Engineer: The target is a DUF3244 domain-containing protein from Bacteroides: MKTTFLLSLLFALFSLNICAEQMVFVKQINLKKSLKGKGQQQPGTRSLEPLDVFAYFNPDAAALSINLDCVYTDVTVSVKSILTGETIQSELYFTPTDIFVNMSGVENGKYLLEISFGETLLSGEFSIE

The starting binder is an antibody Fv: VH: QVQLQESGPGLVKPSETLSLTCTVSGFIVSEMMWHWVRQAPGKGLEWLGVITYLGTTTYNTPFTSRLTISVDTSKNQFSLKLSSVTAADTAVYYCARNYQKALGHWGQGTLVTVSS VL: EIVLTQSPDFQSVTPKEKVTITCRASQSVLIWLHWYQQKPDQSPKLLIKHIKTLESGIPSRFSGSGSGTDFTLTINSLEAEDAATYYCQQSFSYPWTFGQGTKLEIK

Structure prediction before any mutation:
């Protein structure tokens, strides 16, 4: 019984991976910049220059990857459930270059990624399916 | 806006040290990550290494014992030193800016010839 | 080390035609695959990052596609100014590596 279920699950996973080889499974999270406690960018606080922080969700690895092109100290990365508002994970990083957040065992659903440093808040939605 | 410019001697004798500097405008060098890439005449591109804004470096495997990348914050420059050069190190050397895990800004390149 | 193999090494093409250049990685590089254009005596220029994202100022006739190990650069209606050498590059893991290049000439 369990062996038969395991083989069926492994075969289904192989089939899914084969079907997805023509598509990129890593999904970029659309980060939006705002000041803490306010909406998106305010006039005079930030330019229209491209973001130097970007994030991706890799469903195969069940992980977030966050890459920073510029130095920031005291970077907080939080993941919140959109449905419940519950903070799933929150961690502080000191002068990171690359951040890896393990999302293994997190239930399917919609989540909010928040990346905070200084007065800046970057946020973006992603789904675990 | 962002400009990178390589400078250094165009001729280096075998067994000596190749030394190049990249001068940066438009960014503060100590706040970013920077790469060196080279191209032997008529050949393809070869990644040499990177320096992060933490001062950590990663070098391509053949160069781990000979390559040093460093930053001079006061001059807003970063540099490459390659020791014990041979004719195989003759190439155009490029500095480049790390941009979303790609190389988004490149210097104009400088030819370094290793010859007696 | 991840080896990137481009095909073809060289192609002579007629203006207005569609051109495809392939890049095969020796292992998966996820989305960390980029394309550069290098004209004679010039520095490389980033065309496309993360498989398919066009850089600012790059004409829409350029596109990228693929996944995992197999990637394609497409020029949908070739212009004379597109004569250059094209390189793919991966940043999935150190050392970063380039393909051997594909030289494109106009007939």
């Amino acid at each position: 019984m369990k062996t038969t279920f395991l083989l069926s699950l492994l075969f289904a996973l192989f089939s899914l991976n084969i079907c997805a080889e023509q598509m990129v499974f890593v999904k970029q999270i659309n980060l939006k910049k705002s000041l803490k406690g306010k909406g998106q960018q305010q006039p005079g606080t930030r330019s229209l220059e491209p973001l130097d922080v970007f994030a991706y969700f890799n469903p195969d690895a069940a992980a977030l990857s966050i890459n920073l092109d510029c130095v920031y100290t005291d970077v907080t990365v939080s993941v919140k459930s959109i449905l419940t508002g519950e903070t799933i994970q929150s961690e502080l990083y000191f002068t990171p270059t690359d951040i890896f957040v393990n999302m293994s065992g997190v239930e399917n659903g919609k989540y909010l990624l928040e990346i905070s440093f200084g007065e800046t808040l970057l946020s973006g939605e992603f789904s675990i399916e | 806006q962002v400009q990178l410019q390589e400078s250094g001697p165009g001729l280096v004798k075998p067994s000596e040290t190749l030394s190049l500097t990249c001068t940066v405008s438009g960014f503060i060098v100590s706040e970013m990550m920077w790469h060196w890439v080279r191209q032997a005449p008529g050949k393809g591109l070869e990644w040499l290494g990177v320096i992060t804004y933490l001062g950590t470096t990663t070098y391509n495997t053949p160069f781990t014992s000979r390559l040093t990348i460093s930053v001079d914050t006061s001059k807003n420059q970063f540099s490459l030193k390659l020791s014990s050069v041979t004719a195989a190190d003759t190439a155009v050397y490029y500095c480049a800016r790390n941009y979303q895990k790609a190389l988004g800004h490149w210097g104009q390149g400088t030819l370094v010839t290793v010859s007696s | 080390e991840i080896v990137l193999t481009q095909s073809p090494d060289f192609q002579s093409v007629t203006p207005k035609e569609k051109v495809t250049i392939t890049c095969r990685a020796s292992q998966s590089v996820l989305i960390w695959l980029h394309w550069y254009q290098q004209k004679p005596d010039q520095s490389p220029k980033l065309l496309i990052k993360h498989i398919k994202t066009l850089e600012s100022g790059i004409p829409s006739r350029f596109s990228g596609s693929g996944s995992g190990t197999d990637f394609t650069l497409t020029i949908n209606s070739l212009e004379a100014e597109d004569a250059a050498t094209y390189y793919c590059q991966q940043s999935f893991s150190y050392p970063w590596t380039f393909g051997q290049g594909t030289k494109l000439e106009i007939k």

Where do they meet?

Analyst: Every structure and binding outcome here is computed, not measured. Numbering runs sequentially along each chain.

VH covers the target stretches Asn67 to Val71 and Thr95 to Thr97, both mostly loop. Target Asp69 takes hydrogen bonds from VH Asn98 and the backbone of VH Gln100. VL lies against two aromatic strand residues of the target, Phe54 and Tyr56, and reaches its loop residue Val26.

Engineer: The start is our first incumbent, meaning the best design so far. Would a mutant with VH Y53P and VH N98R bind better or worse?

Analyst: Worse, by prediction. VH Tyr53, in CDR-H2, hydrogen-bonds to the backbone of target Leu68 and Pro96 and rests against Asp69, Cys70, Val71 and Thr97. VH Asn98, in CDR-H3, bonds to target Asp69. The mutant cannot be placed reliably, so its contacts are unknown. Proline lacks tyrosine's reach, and arginine may be too long despite its suitable charge, but either could be responsible.

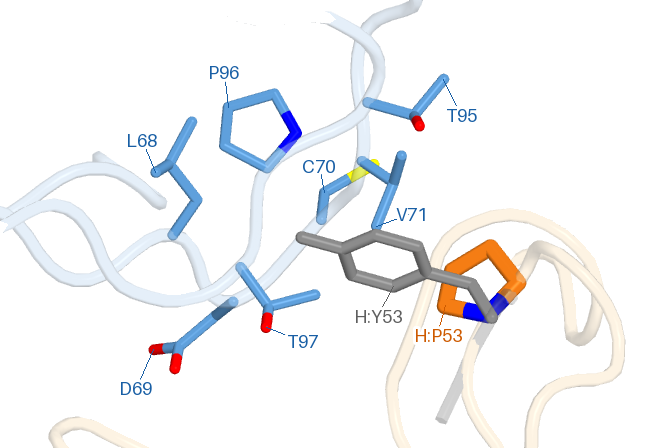
VH Y53P beside target Leu68 to Val71 and Thr95 to Thr97, with the old side chain gray, the new one orange and target residues blue. The close-ups each come from a single predicted structure, whose polar contacts are dashed; the text counts only contacts that most of the models share.

Engineer: Does VL I31W disrupt association with the target?

Analyst: Yes, predicted association weakens. VL Ile31, in CDR-L1, sits against target Val26 and Tyr56. No dependable pose emerges with tryptophan. It is also hydrophobic, but its double ring may be too bulky for this spot.

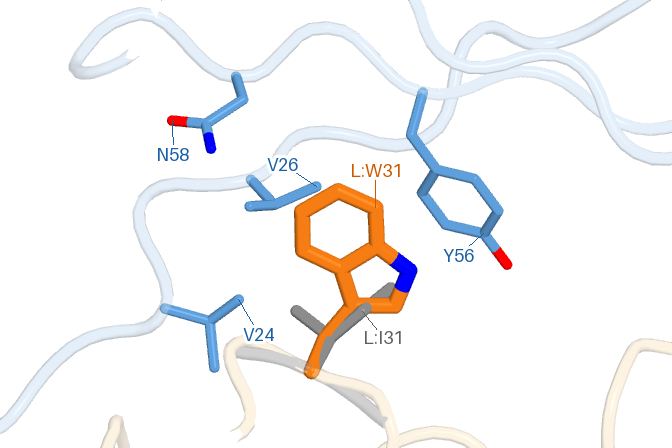
VL I31W laid onto the incumbent's pose, near target Val24, Val26, Tyr56 and Asn58.

Engineer: Assume VH Y99K and VL H50Y are introduced. Is binding predicted to drop?

Analyst: Yes, it is predicted to drop. VH Tyr99, in CDR-H3, only grazes target Pro50 and Asp69, while VL His50, in CDR-L2, leans on target Phe54. The mutant's placement is uncertain. A larger ring might crowd that phenylalanine, or lysine might support CDR-H3 less well, and the pair leaves both possibilities open.

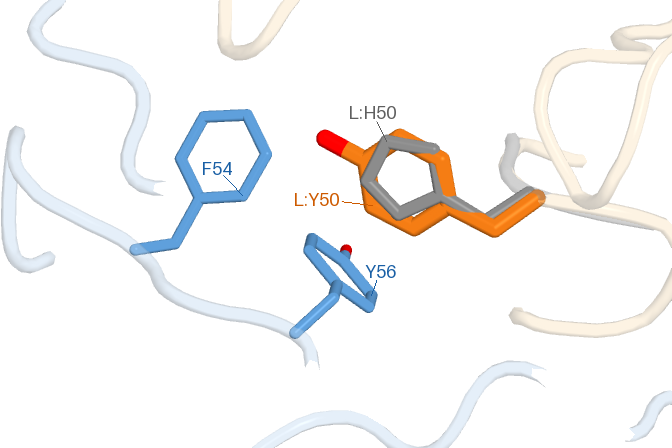
VL H50Y laid onto the incumbent's pose, near target Phe54 and Tyr56.

Engineer: Would VH Y53R make the binder better?

Analyst: Probably not; it looks worse in the prediction, with no trustworthy pose. The tyrosine spans two target loop segments and bonds to the target backbone twice. A flexible, charged arginine presumably replaces that flat ring poorly, even with acidic target Asp69 nearby.

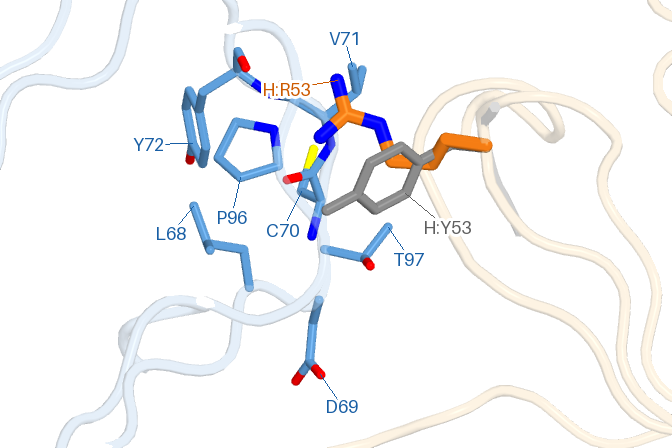
VH Y53R laid onto the incumbent's pose, near target Leu68 to Tyr72, Pro96 and Thr97.

Engineer: Does VH N98S retain, exceed or fall short of the incumbent's binding?

Analyst: It is predicted to fall short. Serine can donate a hydrogen bond, but it is shorter than asparagine and may not reach target Asp69. That remains an inference, since the mutant has no well-defined binding position.

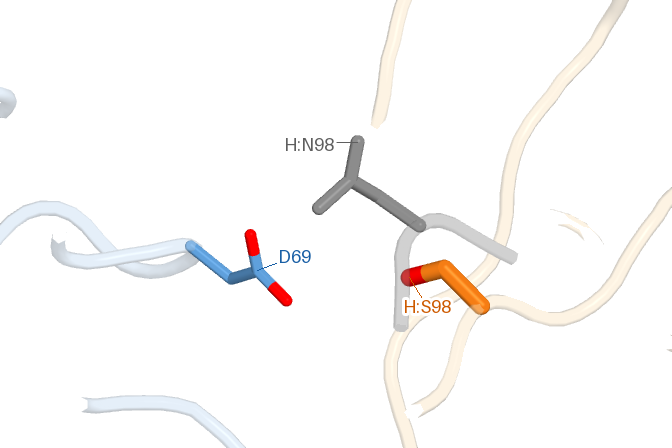
VH N98S beside target Asp69.

Engineer: Would VH E31G with VH M32R bind better or worse than the incumbent?

Analyst: Worse, as modelled. In CDR-H1, VH Glu31 touches target Val71 and shares a backbone-to-backbone hydrogen bond with it, while VH Met32 lies against target Cys70. The new contacts cannot be read with confidence. Glycine could keep the backbone bond, but it removes a side chain and may loosen the loop. This pair does not separate its effect from arginine's.

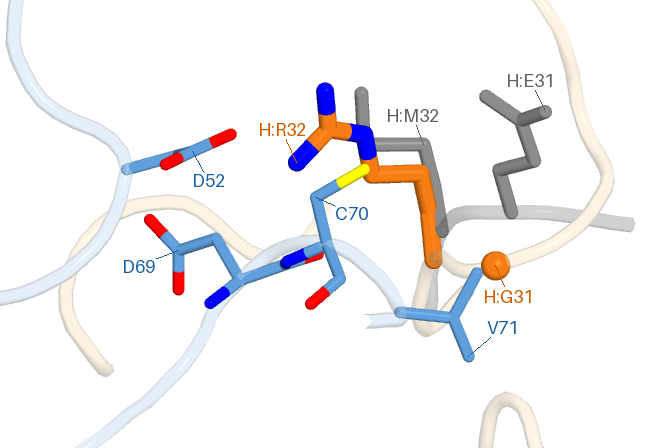
VH E31G and VH M32R laid onto the incumbent's pose, near target Asp52 and Asp69 to Val71.

Engineer: Does VH M32N disrupt association?

Analyst: Yes, association is expected to suffer, and the start remains the incumbent. The mutant yields no reliable arrangement on the target. Short, polar asparagine may be unable to cover target Cys70 as methionine's long chain does.

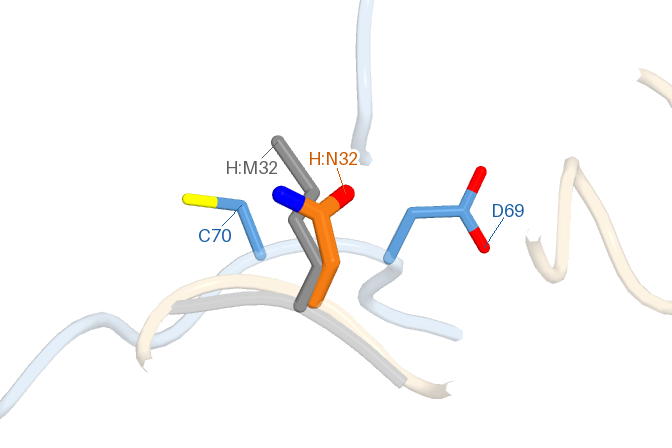
VH M32N laid onto the incumbent's pose, near target Asp69 and Cys70.

Engineer: Assume VH M32R comes with VL F92N. Is binding predicted to drop?

Analyst: No, it is predicted to rise by a large margin, and this mutant becomes the incumbent. VH Arg32 keeps the contact with target Cys70 and adds a salt bridge to target Asp52, so it offers both a long packing surface and a complementary charge. The pose shifts, VH Gln100 gains a hydrogen bond to the backbone of target Leu51, and VL Ile31 loses touch with target Tyr56.

VL position 92, in CDR-L3, has no consistent target contact before or after. The salt bridge is an appealing explanation, but the same arginine fares worse alongside VH E31G, so either that glycine is costly or VL F92N helps indirectly, or both.

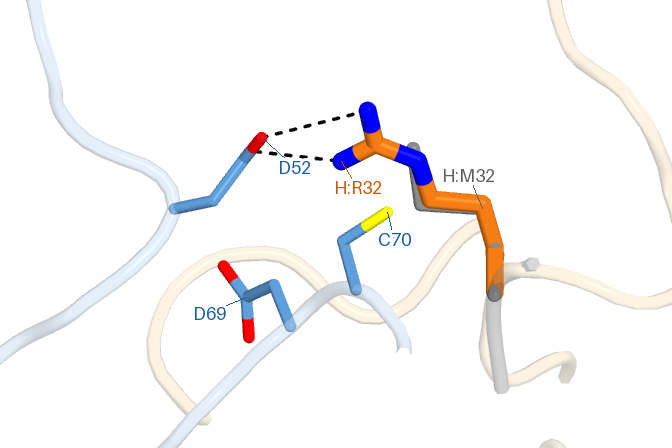
VH M32R beside target Asp52, Asp69 and Cys70.

Engineer: Would VH Y53F with VL L30V make the binder better?

Analyst: Probably not; predicted binding looks unchanged, so neither is kept. VH Phe53 gives up both hydrogen bonds to the target backbone but still nestles against target Asp69, Cys70, Val71, Pro96 and Thr97. In CDR-L1, VL Val30 touches target Val26 as leucine does. The ring at VH position 53 seems to matter more than its hydroxyl.

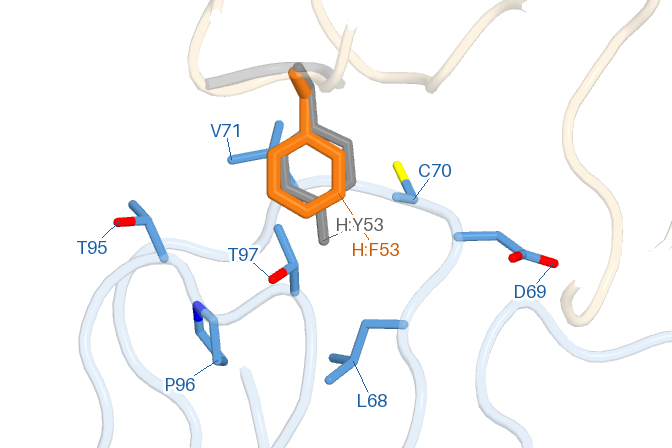
VH Y53F beside target Leu68 to Val71 and Thr95 to Thr97.

Engineer: Does VH M33G with VH Q100D retain, exceed or fall short of the incumbent's binding?

Analyst: It falls far short in the prediction. VH Met33, in CDR-H1, only brushes target Leu68 and Asp69, and glycine brushes just the latter. In CDR-H3, VH Asp100 keeps glutamine's contacts with target Phe54 and Asp69, but trades the bond to the Leu51 backbone for bonds to Tyr56 and Asn67.

The pose moves, and VL Ile31, Trp32 and His50 all come off target Phe54. The new hydrogen bonds apparently cannot repay that lost packing, though either substitution could drive the movement.

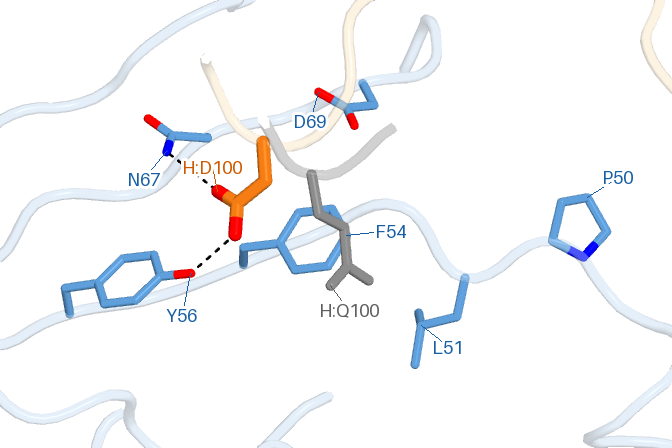
VH Q100D beside target Pro50, Leu51, Phe54, Tyr56, Asn67 and Asp69.

Engineer: Would VH Y53F with VL W32F bind better or worse?

Analyst: Better, by prediction, and both pass into the new incumbent. VH Phe53 again keeps the ring contacts without the hydrogen bonds. VL Phe32, in CDR-L1, meets target Phe54 and Tyr56 as tryptophan does, and VH Lys101 gains a salt bridge to target Asp98. Since VH Y53F brings no gain in its earlier pairing, the smaller VL ring may be what lets the chains settle more favorably.

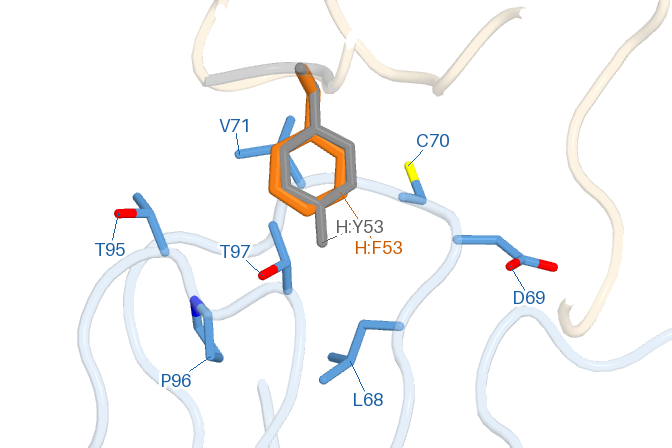
VH Y53F near target Leu68 to Val71 and Thr95 to Thr97.

Engineer: Does VH M33D with VH F53Y disrupt association?

Analyst: Yes, modelled association is severely disrupted, and no credible pose remains. Tyrosine is accommodated at VH position 53 in earlier incumbents, so suspicion falls on the aspartate. It replaces a methionine at the edge of target Asp69, where two negative charges could repel.

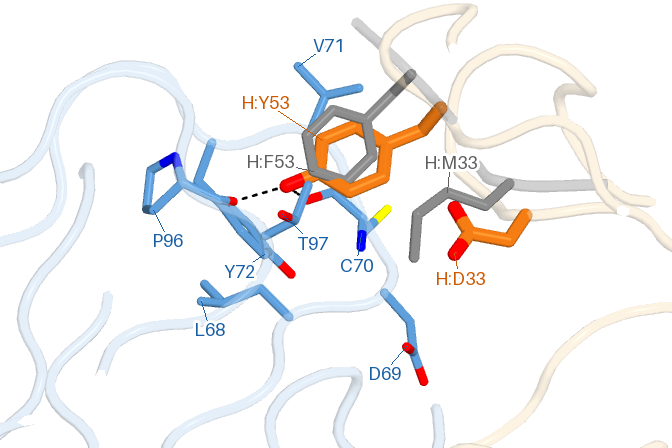
VH F53Y and VH M33D near target Leu68 to Tyr72, Pro96 and Thr97.

Engineer: Assume VH M33I and VH L54S are introduced. Is binding predicted to drop?

Analyst: No, it is predicted to stay level, and the incumbent stands. VH Ile33 skims target Leu68 and Asp69 much as methionine does. In CDR-H2, VH Ser54 loses leucine's contact with target Thr97. That contact looks dispensable, unless the two substitutions offset each other.

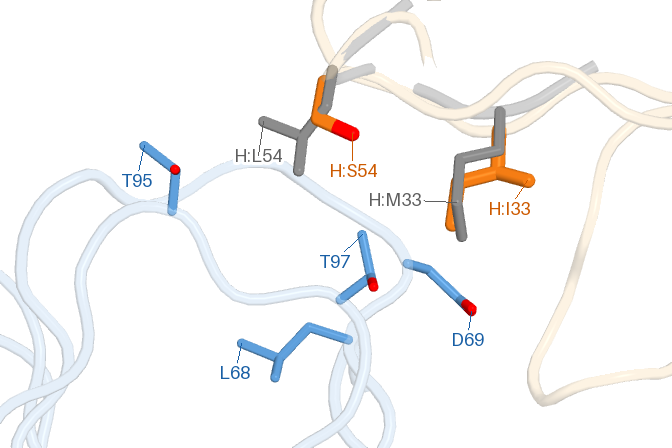
VH M33I and VH L54S near target Leu68, Asp69, Thr95 and Thr97.

Engineer: Would VH F53M with VH L54F make the binder better?

Analyst: Probably not; it looks far worse as computed. VH Met53 retains most of the ring's partners but loses target Pro96, while the new phenylalanine at VH position 54 touches target Thr95 as well as Thr97. Elsewhere, VH Glu31 stops packing against target Val71, and the bridge from VH Lys101 to target Asp98 disappears. An aromatic ring one position along seems no replacement, although the blame cannot be divided.

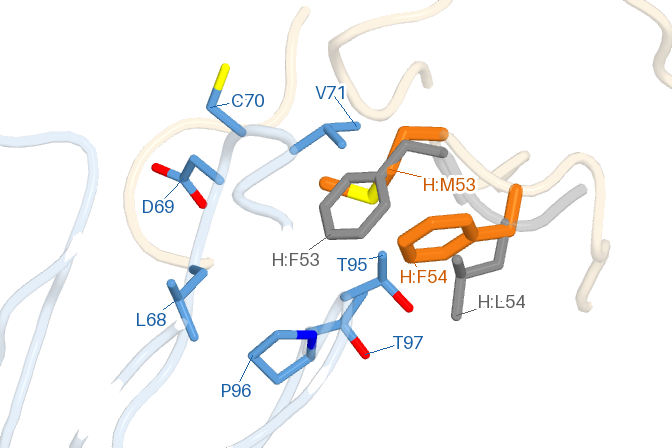
VH F53M and VH L54F near target Leu68 to Val71 and Thr95 to Thr97.

Engineer: Does VH F53Y alone retain, exceed or fall short of the incumbent's binding?

Analyst: It retains the predicted binding, so phenylalanine stays. Tyrosine keeps the same packing and restores the bonds to the backbone of target Leu68 and Pro96, perhaps only repaying the cost of taking its hydroxyl out of water. This single substitution also points to VL W32F as the source of the earlier gain, and to VH M33D as the damaging member of its pair.

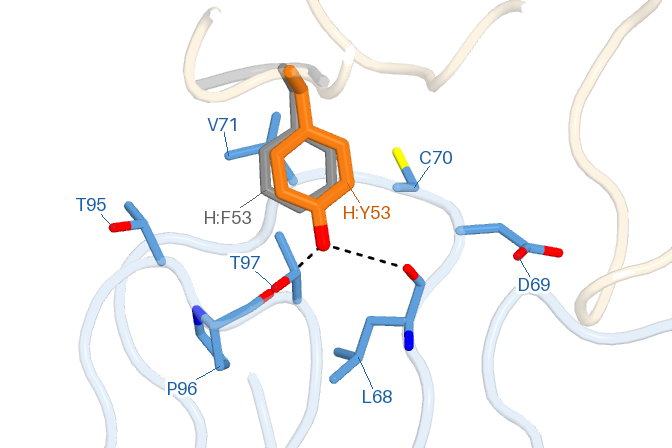
VH F53Y beside target Leu68 to Val71 and Thr95 to Thr97.

Engineer: Would VL F32S bind better or worse than the incumbent?

Analyst: Better, as modelled, and it becomes the incumbent. VL Phe32 rests on target Phe54 and Tyr56, whereas serine makes no lasting target contact. Its neighbor VL Ile31 gains a contact with target Gln28. The contacts do not fully explain the gain, but the trend from tryptophan through phenylalanine to serine suggests that less bulk lets CDR-L1 sit more comfortably.

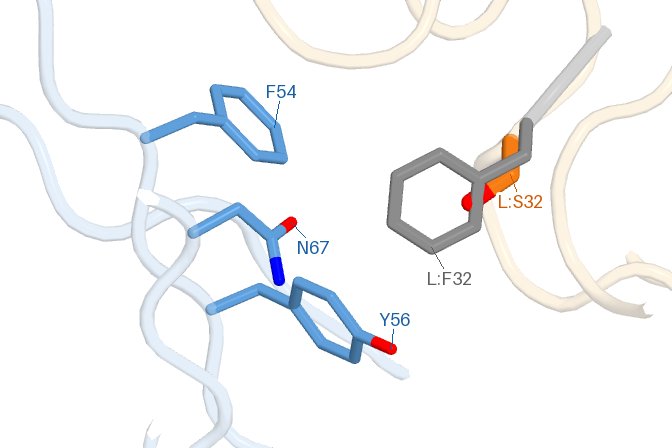
VL F32S near target Phe54, Tyr56 and Asn67.

Engineer: Does VH N98D disrupt association?

Analyst: Yes, predicted association weakens, so asparagine stays. Aspartate has nearly the same shape, but it replaces a hydrogen-bond donor with a negative charge beside target Asp69. VH Arg32 gains a salt bridge to that same target residue, apparently too little to offset the repulsion and the lost bond.

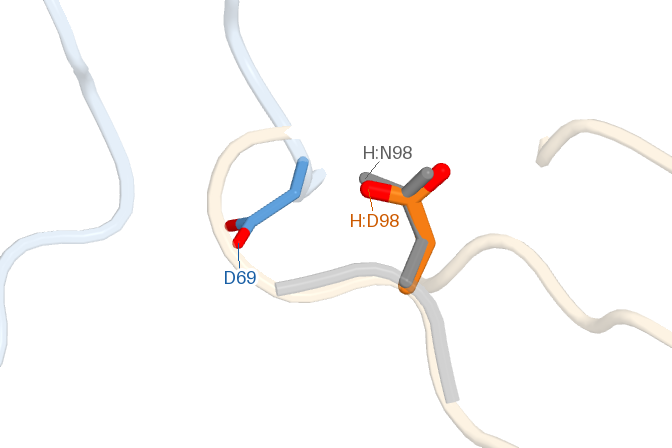
VH N98D beside target Asp69.

Engineer: Which design is best overall?

Analyst: The one carrying VH M32R, VH Y53F, VL W32S and VL F92N relative to the start. It is predicted to bind far better than the start, with a confidently modelled interface: VH: QVQLQESGPGLVKPSETLSLTCTVSGFIVSERMWHWVRQAPGKGLEWLGVITFLGTTTYNTPFTSRLTISVDTSKNQFSLKLSSVTAADTAVYYCARNYQKALGHWGQGTLVTVSS VL: EIVLTQSPDFQSVTPKEKVTITCRASQSVLISLHWYQQKPDQSPKLLIKHIKTLESGIPSRFSGSGSGTDFTLTINSLEAEDAATYYCQQSNSYPWTFGQGTKLEIK

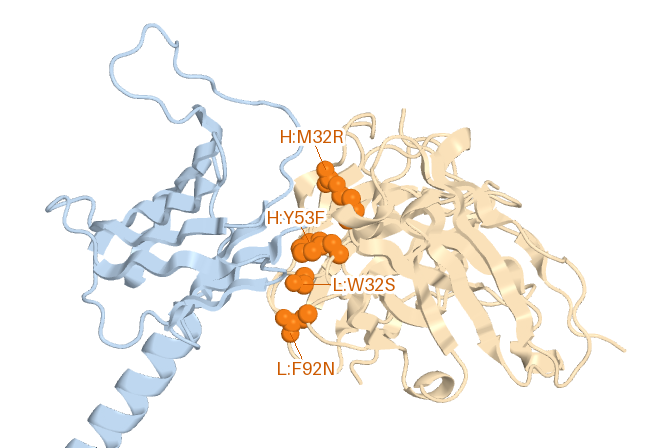
The whole final complex, with the target pale blue, the binder pale orange and side chains that differ from the start as orange spheres.

Engineer: What does this target want from a binder?

Analyst: The predictions favor an aromatic ring at VH position 53, either phenylalanine or tyrosine, against target Asp69 to Val71, Pro96 and Thr97. They favor asparagine at VH position 98 as a neutral donor to target Asp69. In the best design, VH Arg32 and Lys101 pair with target Asp52 and Asp98 respectively, VH Glu31 holds target Val71, and VH Gln100 links target Leu51, Phe54 and Asp69.

On VL, they favor moderate hydrophobic side chains at positions 30 and 31 against target Val26 and Tyr56, histidine at position 50 against target Phe54, and a small residue at position 32. VH positions 33 and 54 appear to allow some latitude, accepting isoleucine and serine together.

They argue against negative charge near target Asp69, bulky rings at VL positions 31 and 32, losing the ring at VH position 53, and changes that draw VL away from target Phe54, even when new hydrogen bonds come in exchange.